Researcher: The target is a PilZ domain-containing protein from Oceanospirillales, possibly just one domain of it: MIDRDYSEKRGYMRMNMDAPATLKLADGTQKHCTCKDLSAIGMLLETDTAIPLDDTLEVHVPAFSNQFSPLDAEVRVTRVDEPEPGLYHLGVEILQMK

The starting binder is a nanobody: QVQLVESGGGLVQAGGSLKVSCAASGRNFRVLLSAWFRQAPGKEREFVSGIDFLGKTQYADSVKGRFTISRDNTKNTVSLQMDSLKPEDTAVYYCAALIWEERPDGPPSAYDYWGQGTQVTVSS

Backbone model:
Amino acid sequence: MIDRDYSEKRGYMRMNMDAPATLKLADGTQKHCTCKDLSAIGMLLETDTAIPLDDTLEVHVPAFSNQFSPLDAEVRVTRVDEPEPGLYHLGVEILQMK
Amino acid sequence: QVQLVESGGGLVQAGGSLKVSCAASGRNFRVLLSAWFRQAPGKEREFVSGIDFLGKTQYADSVKGRFTISRDNTKNTVSLQMDSLKPEDTAVYYCAALIWEERPDGPPSAYDYWGQGTQVTVSS
Repeated sequence: MIDRDYSEKRGYMRMNMDAPATLKLADGTQKHCTCKDLSAIGMLLETDTAIPLDDTLEVHVPAFSNQFSPLDAEVRVTRVDEPEPGLYHLGVEILQMK
Repeated sequence: QVQLVESGGGLVQAGGSLKVSCAASGRNFRVLLSAWFRQAPGKEREFVSGIDFLGKTQYADSVKGRFTISRDNTKNTVSLQMDSLKPEDTAVYYCAALIWEERPDGPPSAYDYWGQGTQVTVSS
């Protein structure tokens, strides 16, 4: 069964990042957020801003140094959780990288 | 298609050092996360170390202070410098990566990739 499926059977590779990031909403508004993790299913973002399911936005995650490239991506919100009042966790899928 | 190829494994005496490397090759891709896992005989595969696209590193407790992960973005190569090696570090070391790629048969997406593994043996 499954040497081809080795990574798929174990779920997605995931790394906690806790990286500062910026959201750019469809109306041009920019907000700070935290990129909590990254995997094949997308990103987990933490923000104080309620963003509707299925909205598209841009995310920018700056690099620590000029030896690394920032992540600039268009994403779509696929899951919204509110673990505490006024604090949102957004699951997003990456649609495009710039 | 993107491929990951490990190199640098071998036999080394306890207390010695070894460097393993993982090169990603292909077209129209970007490596988002890279990691090393290892699997010793009779044990489950375990996380060893990882580095993300920002350069942030993570280490399993059992290797902290002895192993150093690094990334050369110009060559799409991730390396693991292993110092102060112990017999319990004996394992097959696997390179893994989360890679964003454009495939001809679908929209761009992120995928998990794994290398074939390289044997590291530490003798007492």

With each chain numbered sequentially, how does it sit?

Modeller: All structures and binding changes here are computed, not measured. The binder's Leu32 and Leu33, in CDR1, rest against the target's Leu38, and also reach Met97 and Met15 respectively. In CDR2, Phe53 and Leu54 cover a hydrophobic patch including the target's Met17, Val61 and Leu71. In CDR3, Trp100 lies along Ile94 to Met97, while Asp112 hydrogen-bonds to the backbone of Met13. This design is our first reference.

Researcher: Would F53D be worth keeping?

Modeller: No, predicted binding declines sharply. The binder's Phe53 lies against the target's Met17, Leu38 and Leu71, and the aspartate mutant has no reliable placement. Burying a charge among those greasy side chains is probably costly.

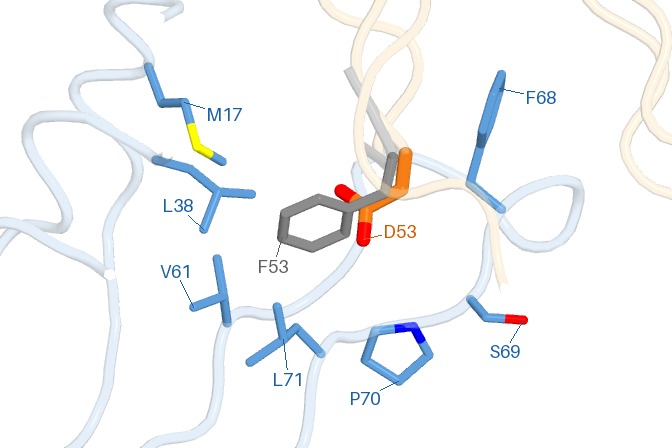
F53D, laid onto the earlier pose near Met17, Leu38 and Leu71, with the old side chain gray, the new one orange and target residues blue. Here and below, any dashes link polar atoms that lie close in one sampled model; the text counts only contacts that most of the models share.

Researcher: Imagine L32K+D52Y. How would its affinity compare?

Modeller: Predicted affinity is far lower. In the reference, Leu32 touches the target's Leu38 and Met97, and Asp52 touches Met15. The mutant finds no dependable pose. Either a charge on a nonpolar surface or a bulky ring beside Met15 could be responsible.

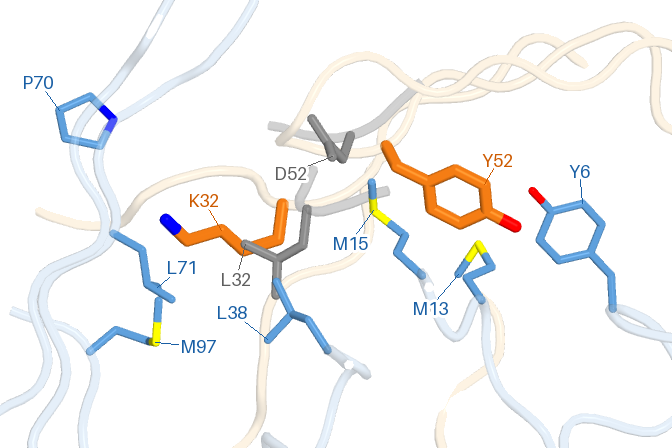
L32K+D52Y near the target's Met15, Leu38 and Met97.

Researcher: True or false: with L54F+A110S, the binder no longer binds as well.

Modeller: True, it is predicted to bind less well. Phe54 keeps leucine's partners and adds the target's Leu71 and a backbone hydrogen bond with Phe64, while Ser110 in CDR3 moves closer to Ala40. But the binder's Phe53 loses Met17 and Leu38. The larger ring may displace its neighbour, though the replacements aren't separated.

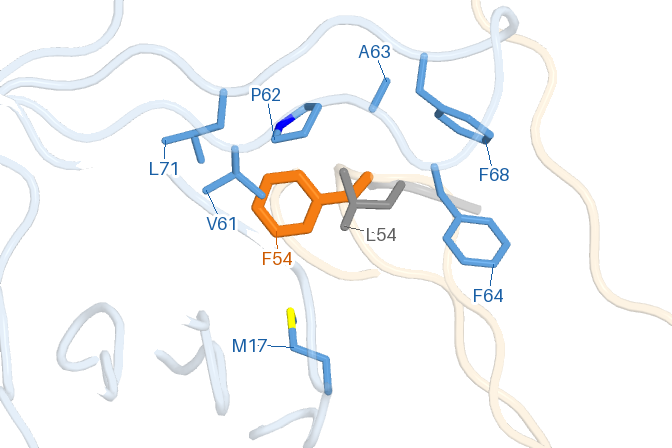
L54F among the target's Met17, Val61, Phe64 and Leu71.

Researcher: Is L33M+D112G worth adopting?

Modeller: No, computed binding declines. Leu33 sits against the target's Met15 and Leu38, and Asp112 bonds to the Met13 backbone. Methionine is more flexible and glycine has no side chain, so either might loosen the fit, but the mutant's pose is too uncertain to tell.

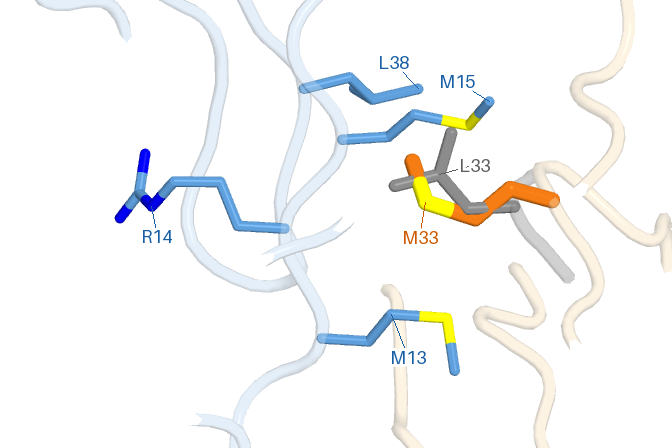
L33M beside the target's Met13, Met15 and Leu38.

Researcher: Suppose the only difference is D52N. What happens to affinity?

Modeller: Predicted affinity is higher, and this becomes the reference. Asn52 touches the target's Met15 just as aspartate does, and a neutral amide is plausibly easier to bury there. Nearby, the binder's Leu54 gains Pro70, Leu71 and a backbone hydrogen bond with Phe64. Its Arg30 gives up backbone bonds to Ser69 and Pro70, and Leu32 loses Leu38.

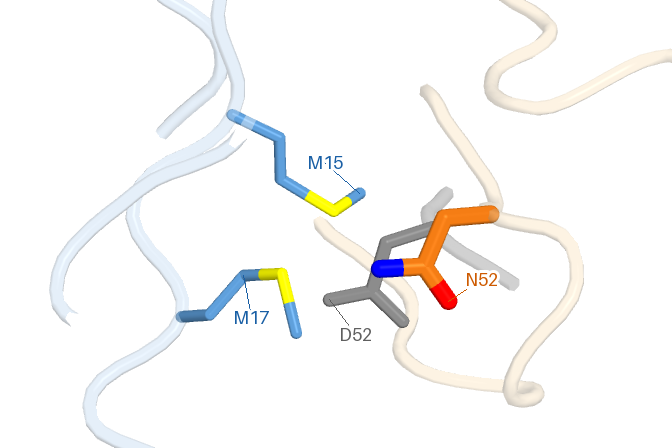
D52N next to the target's Met15 and Met17.

Researcher: True or false: K56I+D112N weakens binding.

Modeller: True, in the prediction. Ile56 in CDR2 keeps lysine's contacts with the target's Met15, Met17 and Phe64. Asp112, which in the new reference bonds to the backbone of Tyr12 and Met13, becomes an asparagine that only grazes them. The binder's Leu54 also loses packing against Phe64 and Leu71, so the cause could lie in either loop.

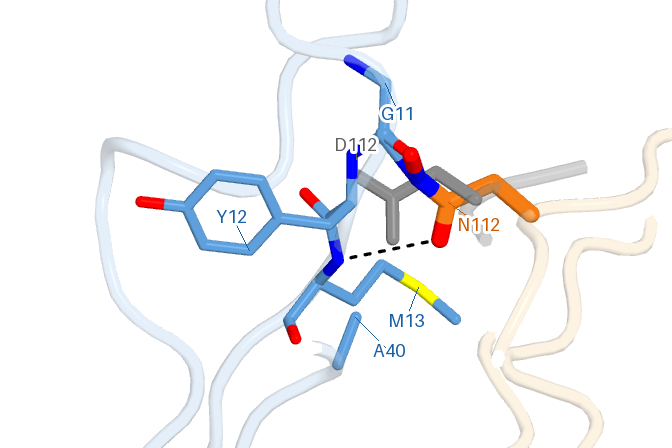
D112N near the target's Gly11, Tyr12 and Met13.

Researcher: Would G55T be one to keep?

Modeller: No, modelled binding falls steeply. The binder's Gly55, in CDR2, only brushes the target's Phe64 and Phe68. Threonine makes firmer contact with Phe68, but neighbouring Leu54 loses Val61, Ala63 and its backbone bond with Phe64. Glycine probably permits a loop shape or close approach that a branched residue cannot.

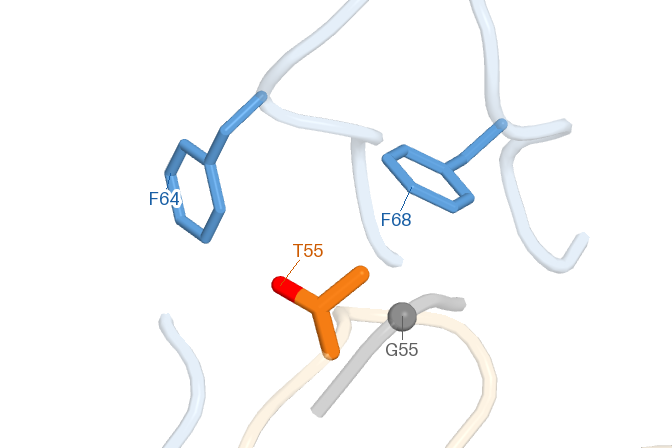
G55T beside the target's Phe64 and Phe68.

Researcher: How would a version with L33E compare?

Modeller: Its expected affinity is much lower. The reference's Leu33 touches the target's Ile2, Met13, Arg14 and Met15, and glutamate retains only Met15. A carboxylate seems poorly suited to this largely nonpolar spot, even with an arginine nearby.

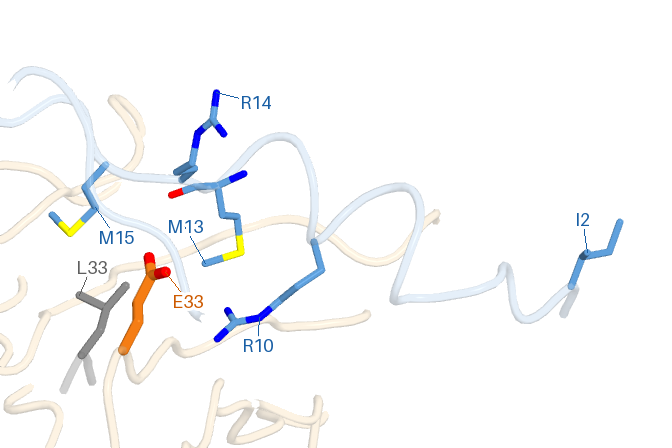
L33E near the target's Ile2, Met13, Arg14 and Met15.

Researcher: True or false: A110L+D112N binds less well than the reference.

Modeller: False, it is predicted to bind about as well. Leu110 touches the target's Ala40, as alanine does, and Asn112 trades aspartate's backbone bonds with Tyr12 and Met13 for a bond to Gly11. The binder's Arg30 and Leu32 regain contacts while Leu54 loses some, so the changes may offset each other. We don't carry it forward.

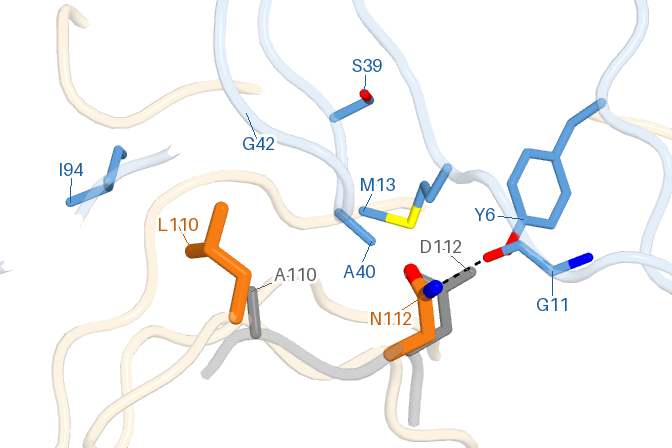
A110L+D112N near the target's Gly11, Met13 and Ala40.

Researcher: If L33I+D112E were adopted, would it be worth keeping?

Modeller: Yes, predicted binding improves, making this the reference. Ile33 keeps the target's Met13 and Met15, and exchanges Ile2 and Arg14 for Leu38. Glu112 keeps the packing and backbone bond with Met13 but lets go of Tyr12. Both preserve their chemistry while changing shape, which may improve the fit, though neither can be credited alone.

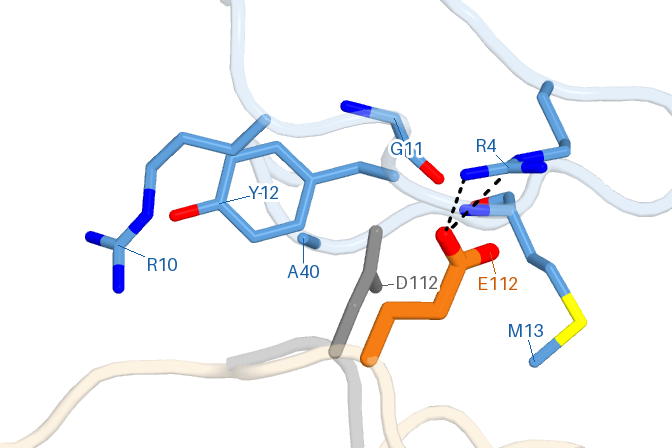
D112E near the target's Arg10, Tyr12 and Met13.

Researcher: Picture that reference with Q58E. How does affinity compare?

Modeller: It is predicted to be far lower, with no trustworthy pose. The binder's Gln58, in CDR2, hydrogen-bonds to the backbone of the target's Met1, Ile2 and Asn16, and rests against Met1 and Met15. Its amide both donates and accepts hydrogen bonds. Glutamate only accepts and adds a charge, which probably disrupts that network.

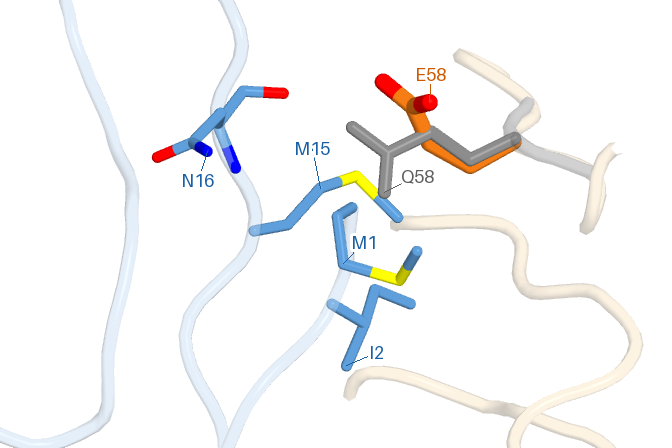
Q58E, laid onto the earlier pose, near the target's Met1, Ile2, Met15 and Asn16.

Researcher: True or false: A110L on its own weakens binding.

Modeller: True, and the predicted loss is large. Either residue touches the target's Ala40, and the binder's Leu54 and Lys56 even gain Met17, so the contacts don't explain it. Leucine was tolerated alongside Asn112 in the previous reference, so its effect seems to depend on its surroundings.

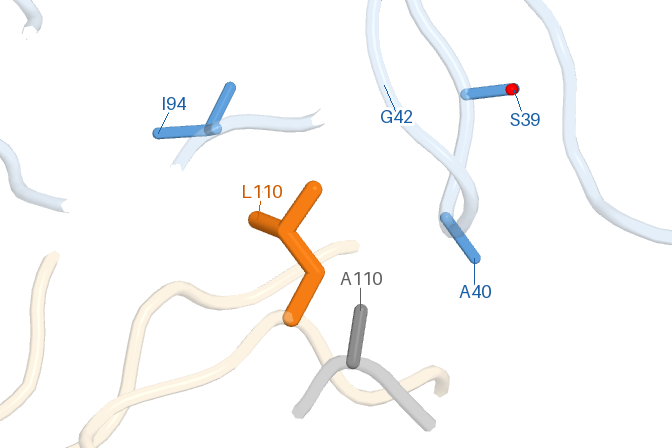
A110L beside the target's Ser39, Ala40 and Ile94.

Researcher: Is A35F worth having?

Modeller: Not especially; computed binding barely changes, so the reference stays. The binder's Ala35, in CDR1, only skims the target's Ile2 and Met13. Phenylalanine reaches Met13 properly, as does the binder's Trp114, but Ile33 loses it. That looks like contact redistributed with little net gain.

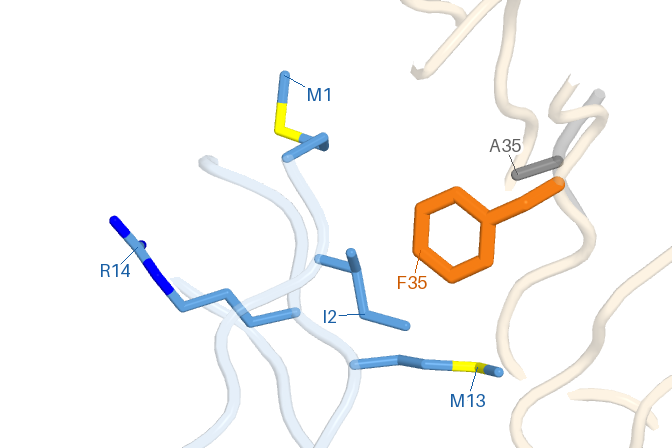
A35F near the target's Ile2 and Met13.

Researcher: Imagine Y111A as the sole replacement. What is its affinity like?

Modeller: Predicted affinity is roughly unchanged, and we keep tyrosine. The binder's Tyr111, in CDR3, leans on the target's Arg10, whereas alanine makes no lasting contact. A ring against arginine can be favorable, but this pairing apparently contributes little.

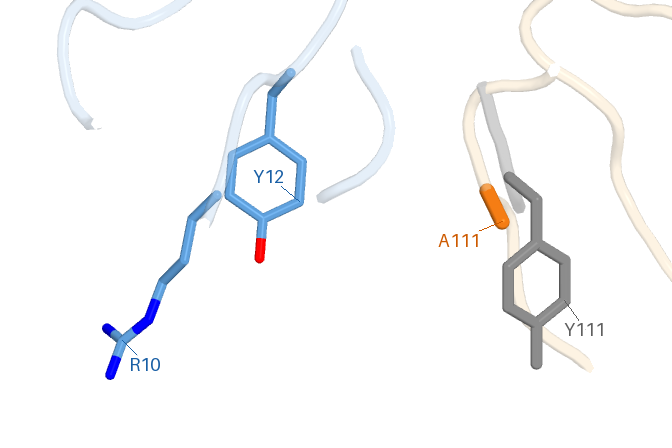
Y111A near the target's Arg10 and Tyr12.

Researcher: True or false: with F53Y, binding falls below the reference.

Modeller: True, far below in the prediction, and the pose becomes uncertain. The binder's Phe53 sits against the target's Leu38 and Leu71. Tyrosine adds only a hydroxyl, which may lack room or a hydrogen-bond partner there. Together with the aspartate mutant, this suggests a site that disfavors polar groups.

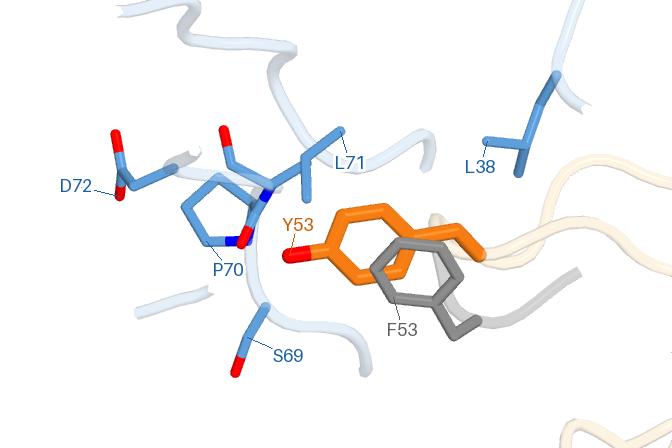
F53Y, laid onto the earlier pose, near the target's Leu38, Pro70 and Leu71.

Researcher: Would A110L+E112N be worth keeping?

Modeller: No, expected binding declines sharply. Leu110 still touches the target's Ala40, and Asn112 keeps the Met13 backbone bond while shifting its packing to Tyr12. The binder's Leu54 loses hold of Phe64. A110L alone already does badly in this reference, so asparagine fails to rescue it but isn't necessarily harmful itself.

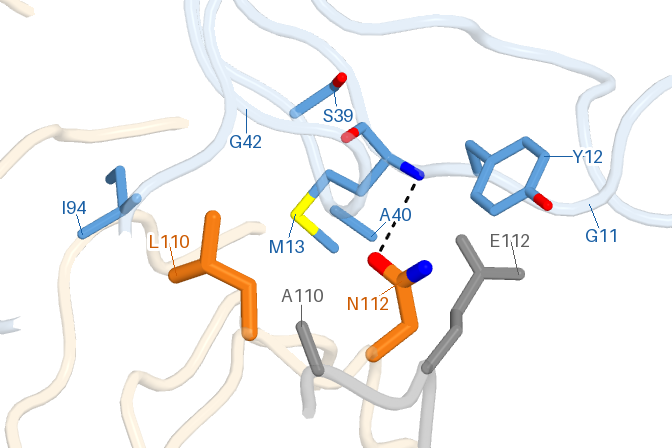
A110L+E112N near the target's Tyr12, Met13 and Ala40.

Researcher: How would L54R+Y111F compare in affinity?

Modeller: It is predicted to be lower. Arg54 keeps the target's Val61, Ala63 and Phe64, adds Met17, Ala19 and a backbone bond to Pro62, but abandons Pro70 and Leu71. Phe111 loses Arg10. Since Y111A loses that contact harmlessly, a charged arginine in the hydrophobic patch is the likelier cause, though it isn't isolated.

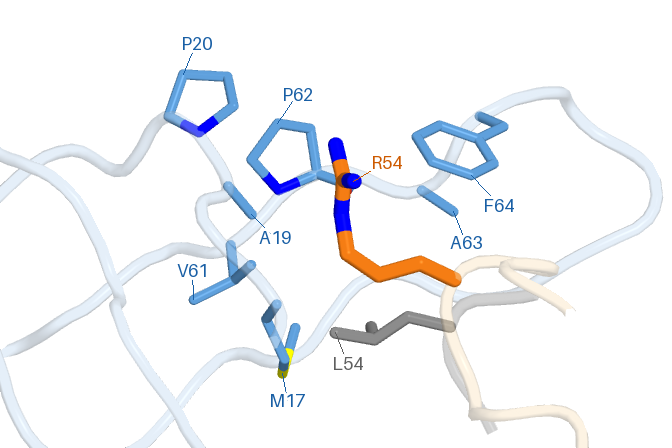
L54R among the target's Met17, Val61, Pro62 and Phe64.

Researcher: Which design comes out best overall?

Modeller: The one carrying L33I+D52N+D112E. It is predicted to bind far better than the start, with moderate confidence in its interface: QVQLVESGGGLVQAGGSLKVSCAASGRNFRVLISAWFRQAPGKEREFVSGINFLGKTQYADSVKGRFTISRDNTKNTVSLQMDSLKPEDTAVYYCAALIWEERPDGPPSAYEYWGQGTQVTVSS

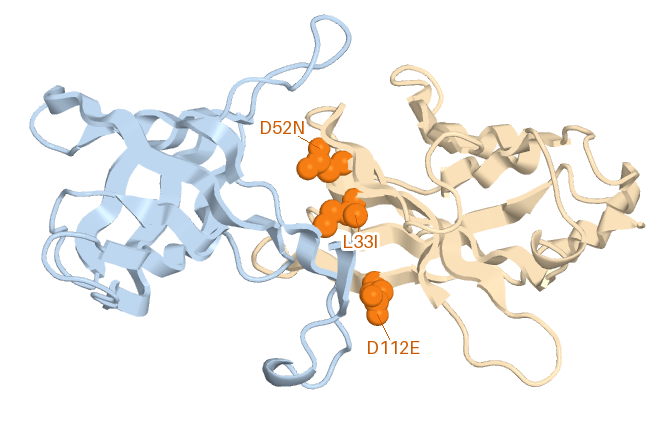
The final complex, with the target pale blue, the binder pale orange and the side chains that differ from the start as orange spheres.

Researcher: So what does this target want from a binder?

Modeller: The predictions favor nonpolar side chains over its methionines and leucines, with polar groups reaching its exposed backbone. CDR2 carries much of that: phenylalanine at binder position 53 against Leu38 and Leu71, leucine at 54 against Val61, Phe64 and Leu71, and glycine at 55. Neutral amides suit 52, beside Met15, and 58, which bonds to the target's backbone.

They also favor isoleucine at 33 paired with glutamate at 112, both meeting Met13, and alanine at 110 in that setting. Positions 35 and 111 look more forgiving. The binder's Leu32 and Trp100 cover Met97, though neither is varied alone.

The things to avoid are acids at 33, 53 and 58, a hydroxyl on the ring at 53, threonine at 55, leucine at 110 in the final design, and probably larger residues at 54. Extra contacts often bring no predicted gain, especially when a neighbour loses its own.